The target was a Ruminococcus protein containing an RNA polymerase sigma-70 region 4 domain. The sequence used may represent just one domain of the full protein.

Target sequence: MTTTDEVKDYLRQAYKLDRRLQREQRKLEQLQSKVRYVSPSFEGMGGHGSDDKMSKAVADIIERTQRVQELTATYTARYGEIEQAIHSLHDDVLEEVLELRYLQYLKWDKIAERMNYTERHITRLHGIALKKMSVNVLECHP

The site was a largely helical surface on which small side chains lay alongside tyrosines, glutamines and acidic residues. The binder was a nanobody, a single antibody domain with three variable loops, CDR1 to CDR3.

Starting nanobody: EVQLVESGGGLVQAGGSLRLSCVASGIDISSDLMAWYRQPPGNERDWVATILLGGTGYADSVKGRFTVSRDNAKNTLYLQMNSLEPEDTATYYCWDKRYRIWGQGTLVTVSS

The predicted pose of the binder on its target:
């Protein structure tokens, strides 16, 4: 794996964690929805068997909630680390390219539009930024 | 115009308490994932606490001492800081995930 590939993997961690967080949040919402369908009616809650199903549903919700909390903490901690690593370049243009790409998830044409450059020029700046990051990340990230 | 503005920083003695506020304007933060970070003088920015719909999370160094909360009617995020230590001295920033924006920061100085 080249140093540039390692930098891309590092910078993509925020996106990967964000996708995983969104997926886990959806699973939690689905579990919570099941409890609402069981809970609003005494007929749906009818004493027998439903107490066991409600207890398991609540336990599943508690477990999933803890996973979402842990993943959220991981995501926000990693987001801050990556944001700070990008700012260590001390080059406003290169920092903006990396921020828009890896922290805001913009496509190259949208980055080019936002910064008023051609897409080809953005790609060149991106390559320069990755090379500079490889020095900073390699030294700080064994 | 979309803004986060922190306030409530200041000088406090070790063992004291302080409550920071982050007022959002131009956006509704009521369901957003939001976080507090801090940057000690001459050091890197560190994550402190996060709030989202359904829970909160804290860095190990502040667990049990700091509490993040939100008042949706005031569109405001809070950080209650208790049992403050000199190591808590930093500029504190709030951040909103949905809009990817930072506040300007508020300085907290904890004297021994």
């Amino acid at each position: 794996m080249t140093t540039t590939d390692e930098v891309k993997d590092y910078l993509r961690q925020a996106y990967k964690l964000d996708r995983r967080l969104q997926r886990e949040q959806r699973k939690l919402e689905q579990l919570q929805s099941k409890v609402r369908y069981v809970s609003p009616s005494f007929e749906g809650m009818g004493g027998h068997g439903s107490d066991d199903k409600m207890s398991k549903a609540v336990a599943d919700i508690i477990e999933r909630t803890q996973r979402v909390q842990e993943l959220t903490a991981t995501y926000t901690a990693r987001y801050g680390e990556i944001e700070q690593a990008i700012h260590s370049l001390h080059d406003d243009v290169l920092e903006e390219v990396l921020e828009l790409r890896y922290l805001q998830y913009l496509k190259w044409d949208k980055i080019a539009e936002r910064m008023n450059y051609t897409e080809r020029h953005i790609t060149r700046l991106h390559g320069i930024a990755l090379k500079k990051m490889s020095v900073n990340v390699l030294e700080c990230h064994p | 115009e979309v803004q986060l503005v922190e306030s409530g920083g200041g000088l406090v003695q070790a063992g004291g308490s302080l409550r920071l506020s982050c007022v959002a304007s131009g956006i509704d933060i009521s369901s957003d994932l939001m976080a507090w970070y801090r940057q000690p003088p001459g050091n890197e920015r560190d994550w402190v606490a996060t709030i989202l719909l359904g829970g909160t999370g804290y860095a190990d160094s502040v667990k049990g001492r700091f509490t993040v909360s939100r008042d949706n009617a005031k569109n405001t995020l809070y950080l209650q800081m208790n049992s403050l230590e000199p190591e808590d001295t930093a500029t504190y920033y709030c951040w909103d995930k949905r809009y990817r924006i930072w506040g300007q920061g508020t300085l907290v100085t904890v004297s021994s």

Residues are numbered sequentially along each chain, not by an antibody scheme. All structures and effects on binding were computed rather than measured, and may be mistaken.

In the starting model, the nanobody's framework residues Y37 and W47 lay against the target helix between A73 and G80, while its E44, R45 and W102 met the target around E83 and Q84. CDR1 and CDR2 touched target T72, and CDR3 reached target D18, Y75, Y79, L103 and Q104. Each variant was made from, and compared with, the best design up to that point, called the working design.

## Variant 1: R100F

The arginine at CDR3 position 100 formed a salt bridge with target D18, hydrogen-bonded to the backbone of L103 and rested against Q104. With phenylalanine in its place, the nanobody ranked better and became the working design.

The ring lay against target Y79, L103 and Q104, and binder A35 gained contact with target T76. Aromatic packing beside Y79 was probably worth more than the lost polar bonds, for which water competes at a protein surface.

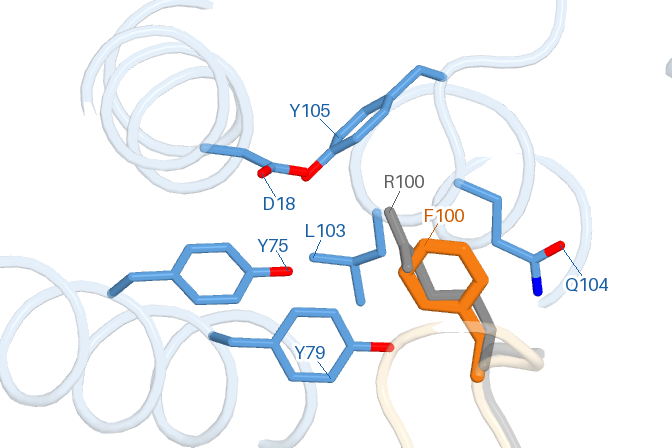
R100F near target D18, Y79, L103 and Q104, with the old side chain in gray, the new one in orange and target residues in blue. These views use one predicted model apiece and draw its polar contacts as dashes; the description keeps to bonds found in a majority of the models.

## Variant 2: G57Q

G57 in CDR2, which had no consistent contact with the target, was replaced by glutamine. The replacement was predicted to be advantageous and was kept.

Q57 reached target Q69 and A73. Glycine has no side chain to offer, so glutamine plausibly extended the interface along the helix, with a neutral amide suited to a partly polar surface.

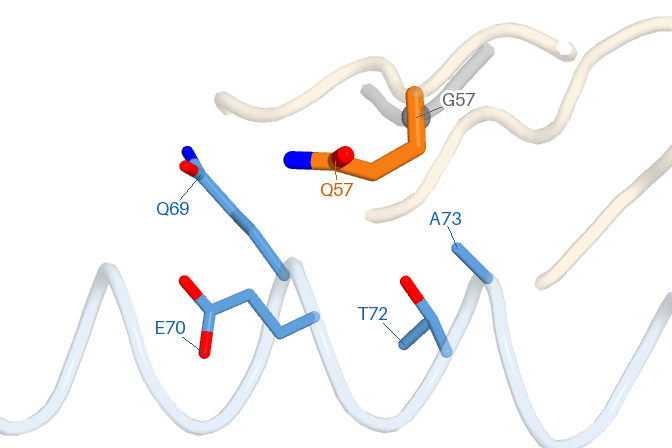
G57Q beside target Q69, E70, T72 and A73.

## Variant 3: W95F

Phenylalanine replaced the CDR3 tryptophan that sat against target Y75 and Y79. This variant ranked far worse, and W95 stayed.

No reliable arrangement of the complex emerged, so new contacts could not be read. Phenylalanine is aromatic but smaller, and may have been unable to span both tyrosines as the fused rings of tryptophan did.

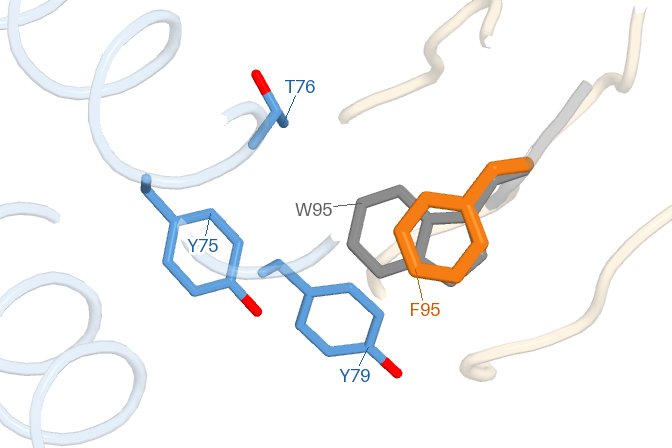
W95F laid onto the working design's pose, with target Y75, T76 and Y79.

## Variant 4: L33I and F100Y

In CDR1, L33, which touched target T72, became isoleucine. In CDR3, F100, lying against target Y79 and Q104, became tyrosine. The pair ranked better, and both replacements entered the working design.

Each new residue kept the same partners. Elsewhere, binder L52 gained contact with target Q69, and binder W102 a hydrogen bond to target E83. The shifted branch of isoleucine or the hydroxyl of tyrosine may have refined the fit, but neither was tested alone.

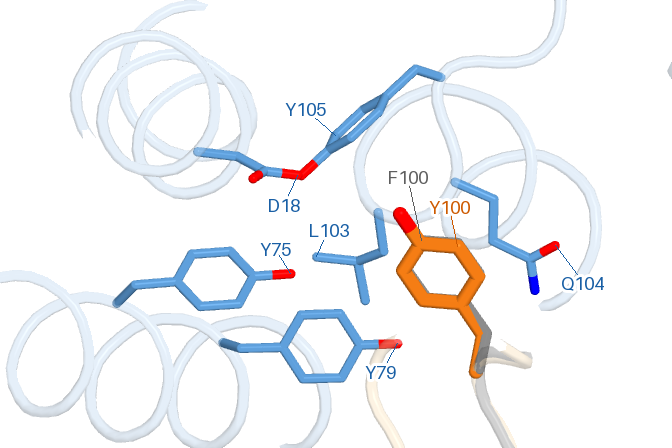
F100Y among target D18, Y75, Y79 and Q104.

## Variant 5: Q57K

Binder Q57, in contact with target Q69 and A73, was exchanged for lysine. The prediction was that this would be highly damaging, so glutamine was retained.

K57 kept those contacts and added a salt bridge to target E70. Binder R45 also gained a salt bridge to target E83, W95 a contact with target T76, and Y100 a hydrogen bond to target D18. These gains did not explain the result. Stripping water from a charged group may have been costly, and a longer list of contacts need not mean a better design.

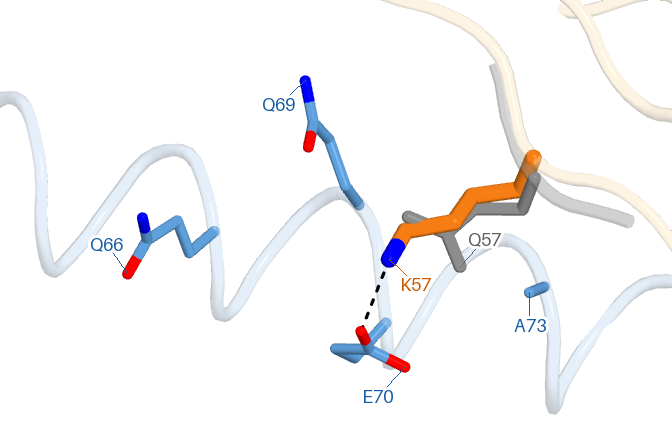
Q57K with target Q66, Q69, E70 and A73.

## Variant 6: K97Y and Y100R

Within CDR3, tyrosine replaced K97, which paired with target D18 and leaned on Y75, while arginine replaced Y100, the neighbor of target Y79 and Q104. The combination ranked far below the working design and was dropped.

The nanobody could not be placed with confidence. Moving the positive charge to position 100 apparently did not make up for removing it from 97, although losing the ring at 100 could also have contributed.

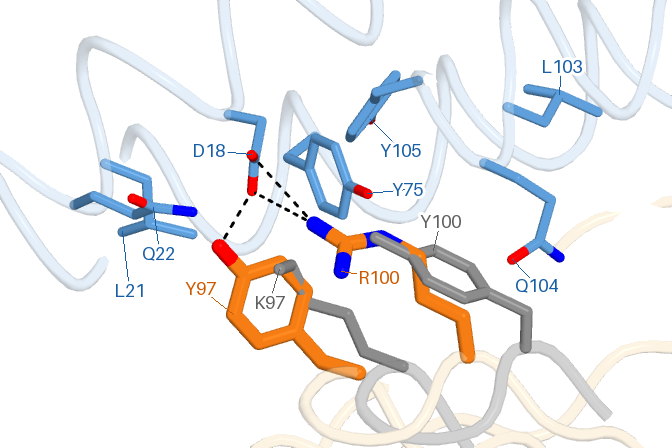
K97Y and Y100R near target D18, L21, Y75 and Q104.

## Variant 7: W95D

Aspartate took the place of binder W95, against target Y75 and Y79. It was predicted to be severely damaging and was not adopted.

The modelled binding geometry was uncertain. A short, negatively charged side chain would offer the tyrosines little surface, and would be costly to bury beside them.

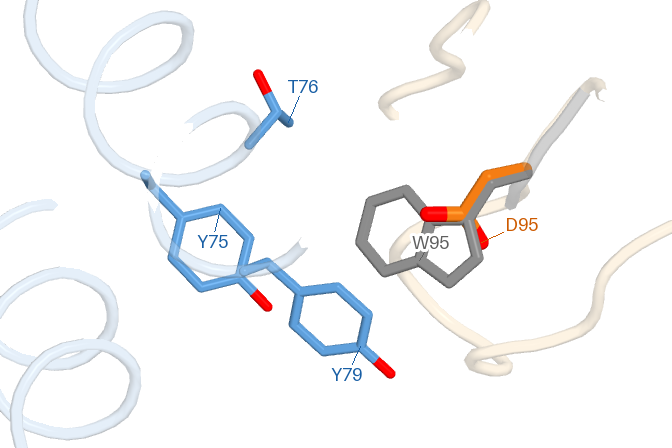
W95D superimposed on the working design's pose, beside target Y75, T76 and Y79.

## Variant 8: G54L and Y100N

G54 in CDR2, whose backbone hydrogen-bonded to target Q69, became leucine, and binder Y100, against target Y79 and Q104, became asparagine. Together they ranked much worse, leaving the working design unchanged.

There was no trustworthy complex to inspect. Glycine permits backbone shapes that leucine disfavors, and asparagine lacks tyrosine's broad ring, so either replacement or both could have been responsible.

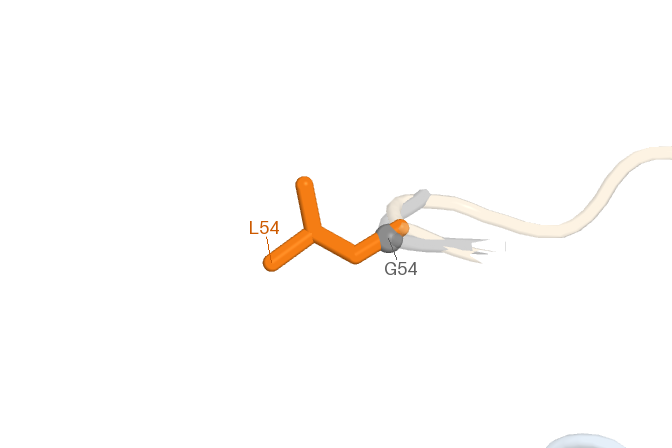
G54L laid onto the working design's pose, with no target residue close enough to be drawn.

## Variant 9: Q57K and K97Y

Lysine replaced binder Q57, next to target Q69 and A73, and tyrosine replaced binder K97, the partner of target D18 and Y75. This pairing was predicted to be strongly damaging, and neither replacement was kept.

The model did not settle on a convincing pose. Q57K had already ranked far worse alone, so the harm could not be pinned on K97Y, although tyrosine could not have preserved the salt bridge to D18.

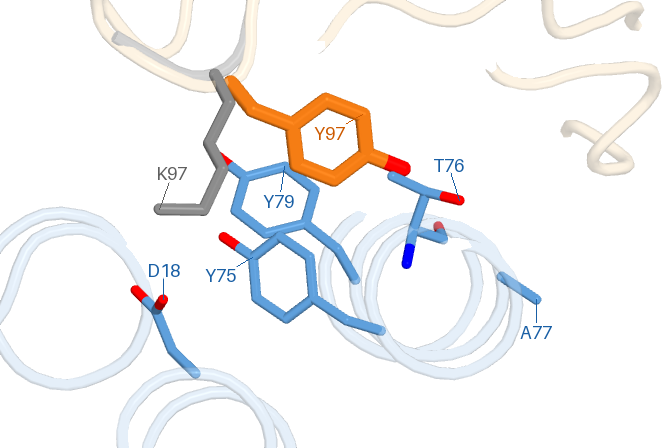
K97Y overlaid on the working design's pose, with target D18, Y75 and Y79.

## Variant 10: Q57H

Histidine was substituted for binder Q57, which lay against target Q69 and A73. The variant ranked worse and was set aside.

H57 touched the same residues and added a hydrogen bond to the backbone of Q69. Target E83 gained a salt bridge from binder R45 but lost its hydrogen bond with binder W102. The contacts gave no clear cause, though the rigid ring may have fitted less easily than flexible, neutral glutamine.

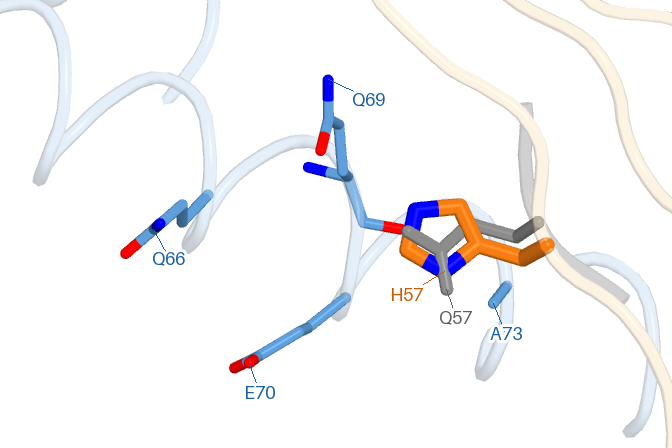
Q57H next to target Q66, Q69, E70 and A73.

## Variant 11: T50E and Y100S

T50 in CDR2, which touched and hydrogen-bonded to target T76, became glutamate. Binder Y100, beside target Y79 and Q104, became serine. The ranking was far worse, and both replacements were discarded.

No dependable interface was predicted. Glutamate may have been too long and too charged for the spot against T76, while serine would have given up the ring's packing. The two effects could not be separated.

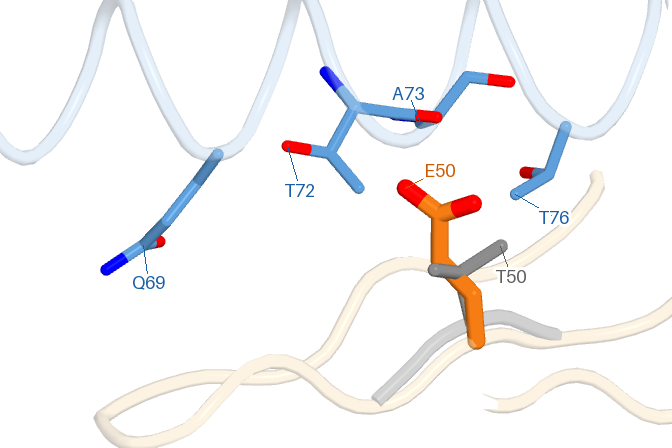
T50E placed on the working design's pose, near target Q69, T72, A73 and T76.

## Variant 12: L52W

L52 in CDR2, which contacted target V68, Q69 and T72, was enlarged to tryptophan. The replacement was predicted to be tolerated, ranking about the same, and the working design kept leucine.

W52 held the old contacts, reached target L28 and T65, and hydrogen-bonded to Q69. The binder's backbone hydrogen bond to Q69 moved from G54 to T56, and target E83 traded its hydrogen bond with binder W102 for a salt bridge with binder R45. There seemed to be room for bulk here, but the rearrangements may have offset any benefit.

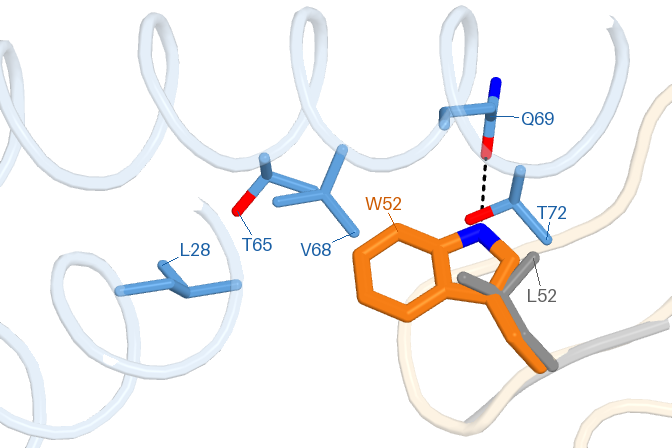
L52W with target L28, T65, V68, Q69 and T72.

## Variant 13: K97R

Arginine replaced binder K97, which formed a salt bridge with target D18 and lay along Y75. The result ranked far worse, so lysine remained.

The position of the nanobody became uncertain even though the charge was preserved. This suggested that shape mattered too: arginine's broad, flat tip may not have fitted where lysine's compact amine reached D18.

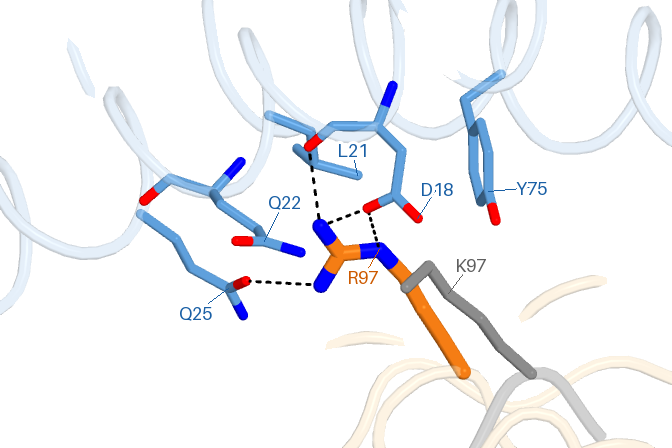
K97R near target D18, L21, Q25 and Y75.

## Variant 14: W95L

Binder W95, resting on target Y75 and Y79, was changed to leucine. Predicted to be very damaging, the replacement was rejected.

It yielded no credible pose. With the phenylalanine and aspartate results, this implied that neither hydrophobicity nor aromaticity was enough, and that the site favored the size and shape of tryptophan.

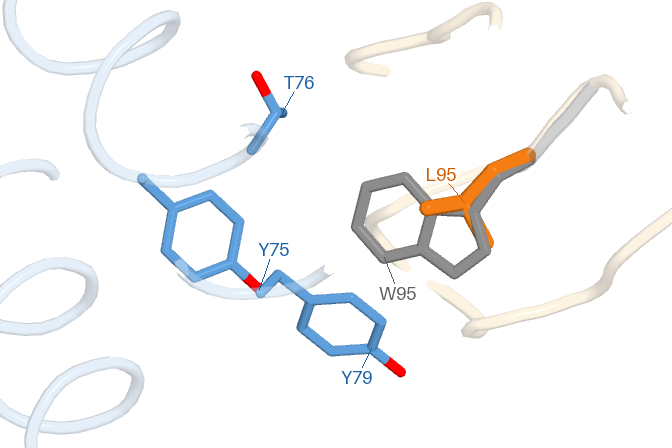
W95L laid onto the working design's pose, alongside target Y75, T76 and Y79.

## Variant 15: I33Y and Y100T

Binder I33, touching target T72, became tyrosine, and binder Y100, touching target Y79 and Q104, became threonine. The variant ranked much worse and was not carried forward.

Its contacts could not be assigned reliably. Tyrosine might have crowded T72, and threonine might have left a gap beside Y79, but neither replacement was isolated.

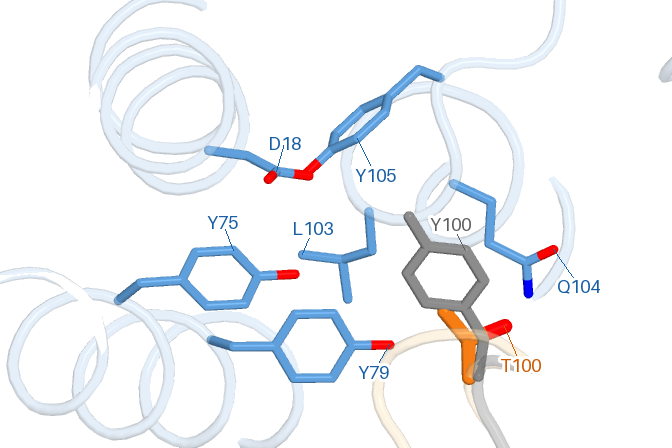
Y100T overlaid on the working design's pose, with target D18, Y75, Y79 and Q104.

## What the predictions favored

The best design was variant 4, which differed from the start by L33I, G57Q and R100Y. It ranked far better than the starting nanobody, and its interface was predicted with confidence.

Final nanobody: EVQLVESGGGLVQAGGSLRLSCVASGIDISSDIMAWYRQPPGNERDWVATILLGGTQYADSVKGRFTVSRDNAKNTLYLQMNSLEPEDTATYYCWDKRYYIWGQGTLVTVSS

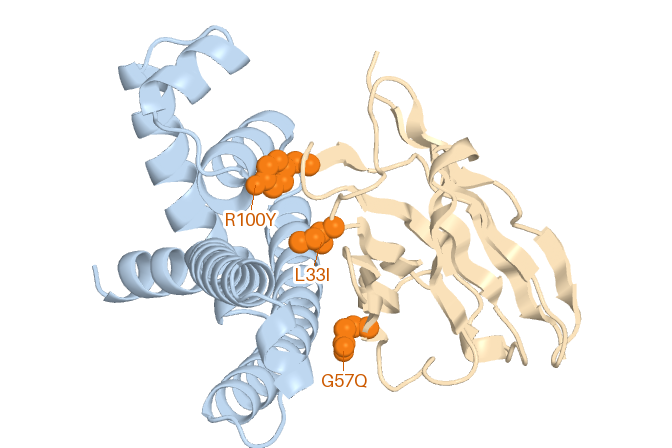
The final complex, with the target in pale blue, the binder in pale orange and the side chains that differ from the start as orange spheres.

In this model, binder A35, Y37, W47 and T50 gathered around target T76, while binder E44, R45 and W102 met target E83 or Q84. None was replaced alone, so their importance rested on the structure. The clearest preferences lay in CDR3, where the predictions favored tryptophan at 95 against target Y75 and Y79, lysine at 97 paired with target D18, and an aromatic ring at 100 against target Y79 and Q104. They also favored neutral glutamine at 57 beside target Q69 and A73, and accommodated leucine or isoleucine at 33 and leucine or tryptophan at 52.

The predictions argued against shrinking W95, exchanging K97 even for arginine, or placing lysine or histidine at 57. Every variant that removed the ring at 100 also ranked far worse, though always with a second replacement. Overall, they favored close-fitting side chains around the target's tyrosines, and did not reliably reward extra charge or extra contacts.